Q: The target is a bacterial STAS/SEC14 domain-containing protein.

Target sequence: MANRIFLNQDNIVEAVIEGEQTYMTFDNLTMDAQALLVQLQKEGKPRLGLIDITNQKNFTADTNRAAMQILESLNYDKVAIFGAKTLLTEVTKAIILAMGKTNNTKIFPDRDSAVAWLKSTE

Starting minibinder: PPRLSRAERLARAFDLINLAAEFYRRLVAAGHHKSAREVLAEVLAAAVRIATNPESTEESYRRDRRRAGRLYREGLRRD

The predicted pose of the binder on its target:
């Protein structure tokens, strides 16, 4: 189905990635994410992101580039990613390391551990 | 040799990341699962080194890319 992005009950910008991705589908997500992050900033709330890639079906040059744009262009305080299988987990870890975002971006085995980290003061 | 800028290092690193994922998929498709994991790990590590080392050059990237190709070909033969 289509990607979903929303402000959840914990005031975290939650993105659920579904199926085949292109530059356009990630670009649309980035636009929507920015609107929600602006809302959080206006309300004086932390800018927390939660990205569920459980059902992401493709790893292309376009999707890797789009992931980089999300990490570089969006003004998150913290981002947690979960749901990746082996290949996407390792690719995502490498992207985070290459960009120098290890302080505020992490990948987790499940949603609960991701949410717990997002809510922590670390 | 001139040092790559951060933007240039990132471009080369993402090229290596994409190559690592492609080699992994090809090795798995050929039945070489242990080699696929080993090649993935090695080429991803090289990508991170290129991105994070301010001394990286076009030649160090080309060396890493040639090594990645060599690891892939060896992986096709060994599993």

A: Every structure and every effect on binding here is a computed prediction, not a measurement.

Q: Does R3P with A21V leave binding unchanged?

A: No, predicted binding goes up sharply, and this candidate becomes the parent. On the binder's first helix, Ala21 only grazes target Leu87 and Val91, whereas the larger Val21 rests against target Phe59, plausibly burying more nonpolar surface. Binder position 3, in a loop, makes no lasting contact either way. Both substitutions carry forward, and neither can take sole credit.

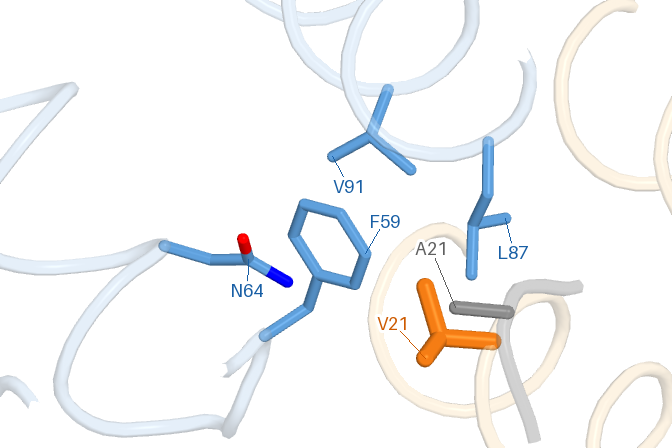
A21V, with the old side chain gray, the new one orange, and target Phe59, Asn64, Leu87 and Val91 blue. The close-ups each come from a single predicted structure, whose polar contacts are dashed; the discussion ignores those that don't recur across predictions.

Q: Does L10I with N18E make this a weaker binder?

A: Yes, it is predicted to be weaker, so the parent stays. Binder Ile10 keeps leucine's contact with target Met99 but loses Ala98. Binder Glu18 still meets target Ala61 but lacks asparagine's hydrogen bond to Asn64. The binder also shifts, and its Arg25 loses a hydrogen bond to the backbone of target Phe59.

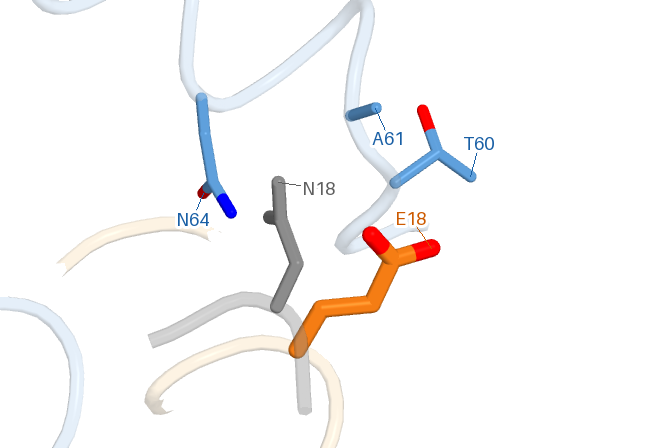
N18E beside target Thr60, Ala61 and Asn64.

Q: Does the R6W candidate gain or lose affinity?

A: It loses a great deal of predicted affinity. Binder Arg6 forms a salt bridge with target Glu72 and a hydrogen bond to the Met99 backbone. With tryptophan, no reliable binding arrangement emerges, perhaps because an uncharged ring cannot replace that pairing.

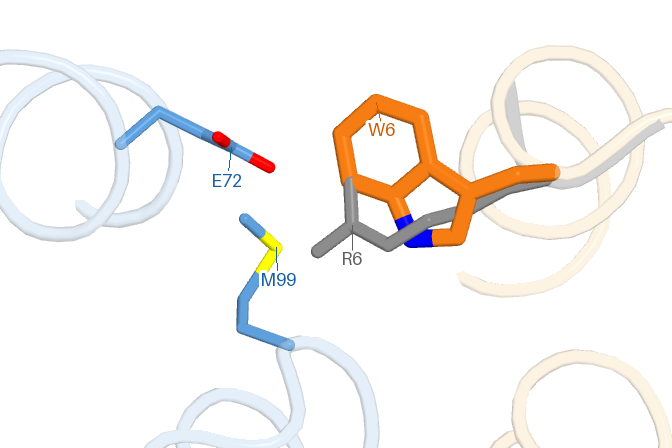
R6W overlaid on the parent's pose, with target Glu72 and Met99.

Q: How does L10F with L44I affect affinity?

A: Computed affinity decreases steeply. In the parent, Leu10 lies against target Ala98 and Met99, and Leu44, on the binder's second helix, against target Glu90 and Ala94. The candidate cannot be placed with confidence, so contacts cannot show which substitution matters.

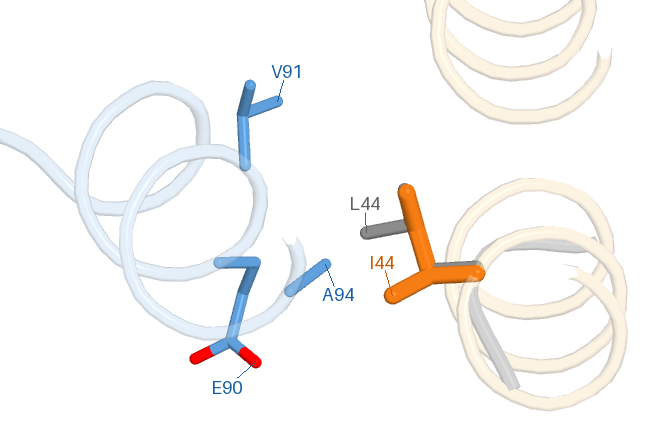
L44I overlaid on the parent's pose, with target Glu90, Val91 and Ala94.

Q: Is L10W a neutral change for binding?

A: No, it is predicted to be highly detrimental, leaving the binder's placement uncertain. Tryptophan may be too bulky for the space that binder Leu10 fills beside target Ala98 and Met99.

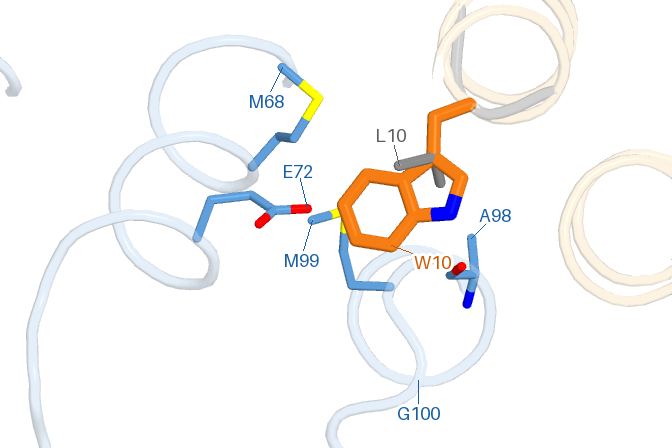
L10W overlaid on the parent's pose, near target Met68, Ala98 and Met99.

Q: Would the binder bind better or worse after I17N with R25E?

A: Much worse, by prediction. The parent's Ile17 sits against target Ala94, and its Arg25 bonds to the backbone of target Phe59. The candidate docks differently, with its Asn17 on target Glu90 and its Glu25 just brushing target Leu97. Losing a nonpolar side chain, reversing a charge, or both could be responsible.

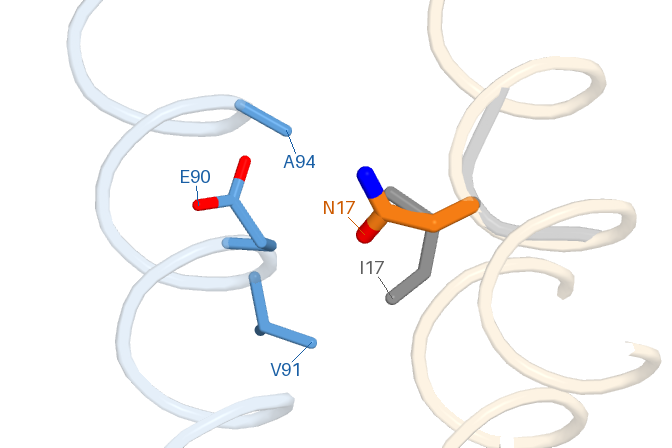
I17N with the parent overlaid on the new pose, near target Glu90, Val91 and Ala94.

Q: Does R25H leave binding unchanged?

A: Yes, predicted binding is about the same, and the parent stays. Binder His25 gives up the hydrogen bond to target Phe59 and only skims Leu87, which suggests that this bond is dispensable.

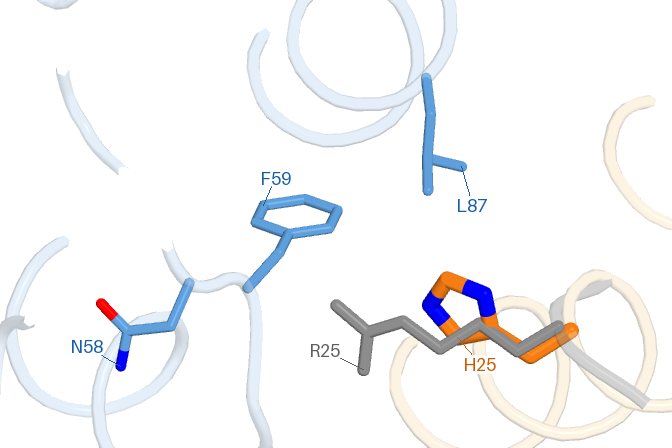
R25H beside target Asn58, Phe59 and Leu87.

Q: Does R6N with L44M weaken binding?

A: Yes, modelled binding is far weaker. Binder Asn6, short and uncharged, loses arginine's links to target Glu72 and Met99. The binder sits differently, with its Met44 against target Val91, Ala94 and Ile95, where leucine meets Glu90 and Ala94. The two effects cannot be separated.

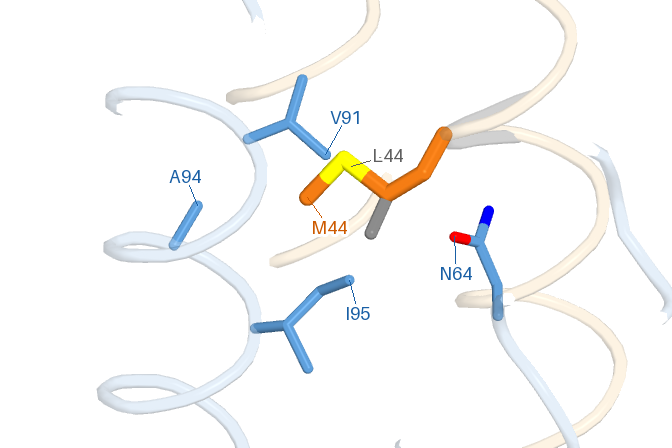
L44M with the parent overlaid on the new pose, near target Val91, Ala94 and Ile95.

Q: Does the candidate with F14L and N18E gain or lose affinity?

A: It is expected to lose heavily. The parent's Phe14 nestles against target Met68 and Ile95, nonpolar partners suited to its ring. In the candidate's altered placement, its Leu14 meets target Glu90 instead, and its Glu18 keeps neither of asparagine's target partners, Ala61 and Asn64.

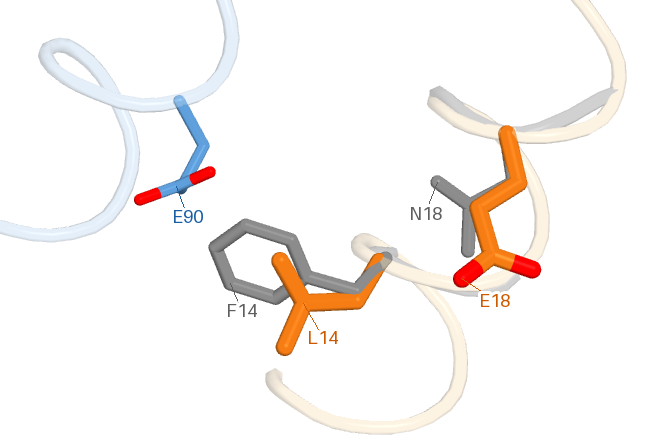
F14L and N18E with the parent overlaid on the new pose, near target Glu90.

Q: What is the effect of R6Y with I17Y on affinity?

A: Predicted affinity decreases. The binder docks another way: its Tyr6 has no stable partner, and its position 17 moves from target Ala94 to Glu90. The missing salt bridge to target Glu72 and the added bulk at 17 may both contribute.

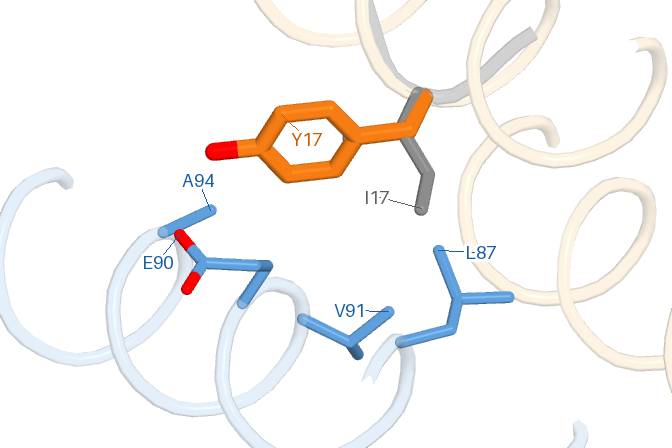
I17Y with the parent overlaid on the new pose, near target Glu90, Val91 and Ala94.

Q: Is L40Y with L44F neutral?

A: No, it is computed to be very harmful. In the parent, Leu40 touches target Leu87, and Leu44 touches target Glu90 and Ala94. The candidate finds no dependable fit, possibly because two aromatic rings crowd this face of its second helix.

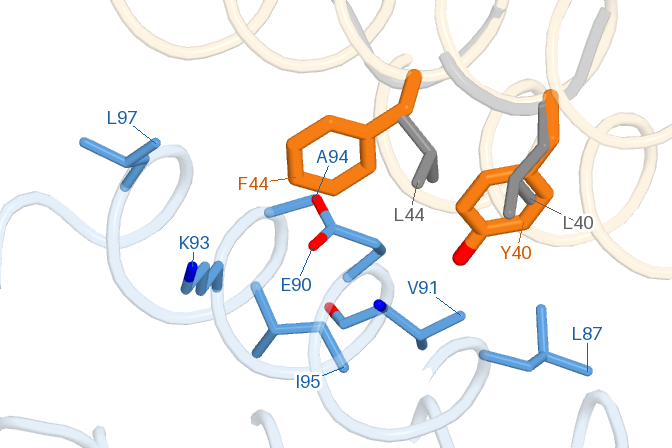
L40Y and L44F overlaid on the parent's pose, near target Leu87, Glu90 and Ala94.

Q: Would binding be better or worse after L44I with A51G?

A: Neither; it is predicted to be similar, and the parent stays. Binder Ile44 keeps leucine's target partners, Glu90 and Ala94, while binder Gly51, lacking alanine's methyl group, scarcely reaches target Ala98. The binder's Val48 loses target Ala94, but its Thr52 settles onto target Ala98, perhaps compensating.

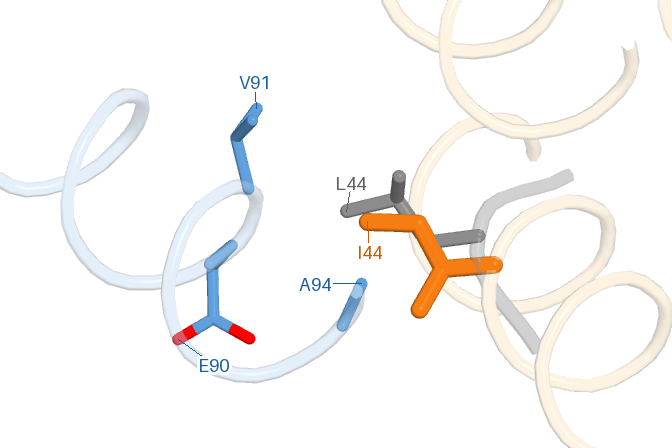
L44I beside target Glu90, Val91 and Ala94.

Q: Does L10W with N18S leave binding unchanged?

A: No, predicted binding falls sharply. No trustworthy placement shows what becomes of binder Leu10's contacts with target Ala98 and Met99, or binder Asn18's with target Ala61 and Asn64. L10W alone already gives a large drop, so serine's effect is unknown.

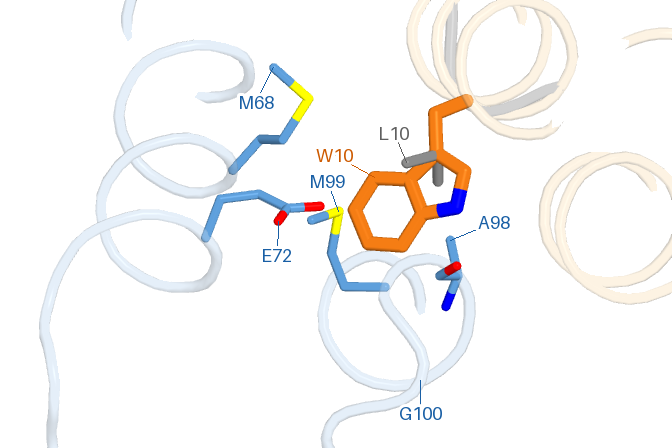
L10W overlaid on the parent's pose, near target Met68, Ala98 and Met99.

Q: Does T52Y make this a weaker binder?

A: Yes, weaker in the prediction. Binder Thr52 lightly touches target Leu97 and Ala98, while tyrosine holds no contact. The effect may be indirect: the binder's Ile17 gains target Ala61, but its Phe14 loses target Met68 and its Arg25 loses the bond to target Phe59.

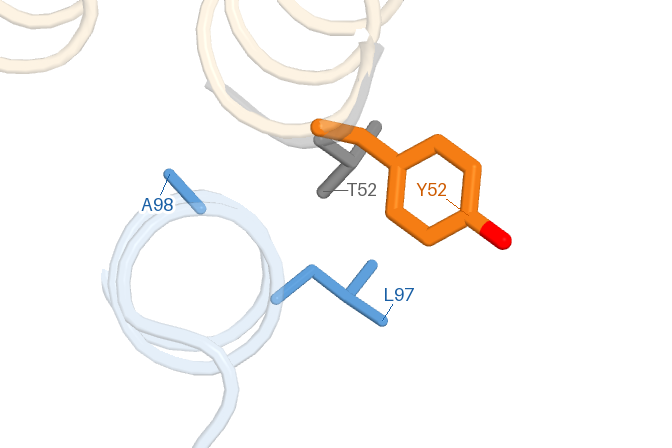
T52Y beside target Leu97 and Ala98.

Q: Does the N18D candidate gain or lose affinity?

A: It gains a great deal of predicted affinity and becomes the parent. Binder Asp18 stays against target Ala61 and trades the hydrogen bond to Asn64 for a salt bridge with Arg65. Glutamate has the same charge but forms no such bridge in either N18E candidate. Aspartate's shorter reach may therefore matter, although both of those carry a second substitution.

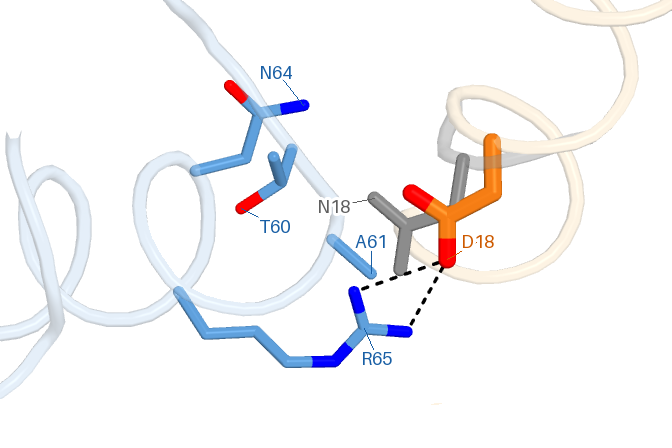
N18D beside target Ala61, Asn64 and Arg65.

Q: How does L10I alone affect affinity?

A: Modelled affinity decreases greatly. In this parent, Leu10 touches target Met68, Ala98 and Met99, whereas isoleucine keeps only Met99. The two side chains are equal in size but branch differently, so shape appears to count.

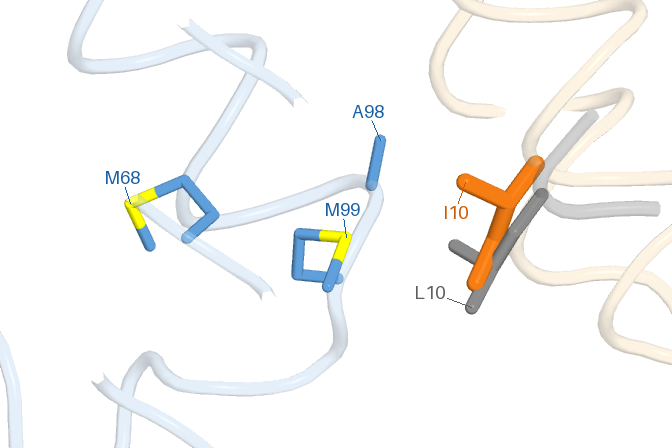
L10I beside target Met68, Ala98 and Met99.

Q: Is F14D a neutral substitution?

A: No, it is predicted to be detrimental. The parent's Phe14 lies against target Asn64, Arg65, Met68 and Ile95. Aspartate holds none of them, and the binder docks differently, probably because a small charged group cannot cover this partly nonpolar patch.

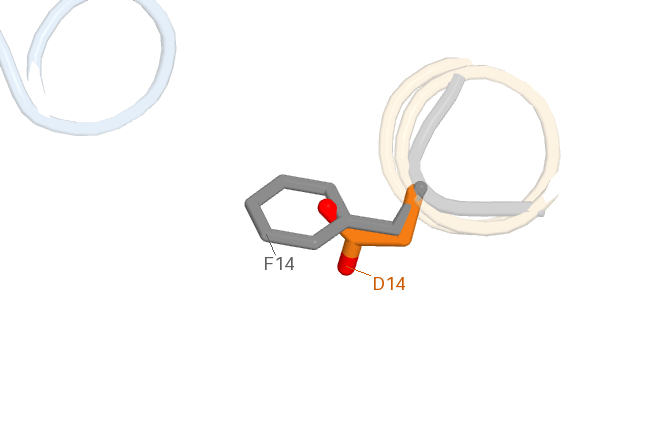
F14D with the parent overlaid on the new pose and no target residue near enough to draw.

Q: Would the binder bind better or worse after F14M?

A: Far worse, according to the prediction. The binder again changes placement, and its Met14 meets target Glu90 instead of phenylalanine's partners. Being nonpolar seems insufficient here; the flat, rigid ring may be what fits.

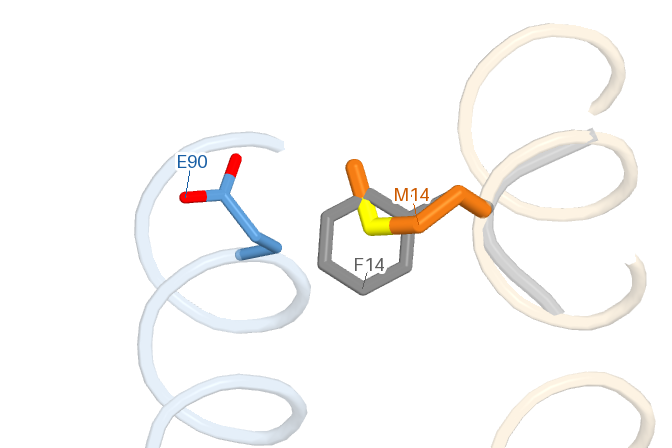
F14M with the parent overlaid on the new pose, near target Glu90.

Q: Which design is best overall?

A: The one carrying R3P, A21V and N18D, which is predicted to bind far better than the start, with a confidently modelled interface.

Its sequence: PPPLSRAERLARAFDLIDLAVEFYRRLVAAGHHKSAREVLAEVLAAAVRIATNPESTEESYRRDRRRAGRLYREGLRRD

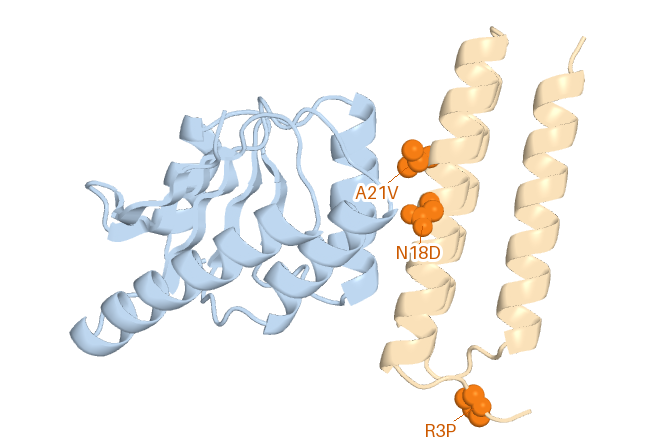
The whole final complex, with the target pale blue, the binder pale orange, and the side chains from R3P, A21V and N18D as orange spheres.

Q: What does this target want from a binder?

A: The predictions favor closely fitted nonpolar side chains flanked by salt bridges. On the binder's first helix, that means positive Arg6 for target Glu72, leucine at 10 for target Met68, Ala98 and Met99, and aromatic Phe14 for target Met68 and Ile95. The binder's short, acidic Asp18 joins its Asp15 at target Arg65. Its Val21 meets target Phe59, though that substitution is never separated from R3P.

On the second helix, they favor modest, mostly nonpolar side chains: binder Leu40, Leu44, Val48, Ala51 and Thr52 line target Leu87, Glu90, Ala94, Leu97 and Ala98. R25H is tolerated, as is L44I with A51G.

They disfavor replacing binder Arg6 or Phe14, enlarging or rebranching Leu10, and placing tyrosine at 52. Replacing Ile17, using glutamate at 18, and putting rings at 40 and 44 also look unfavorable, but that evidence comes only from paired substitutions.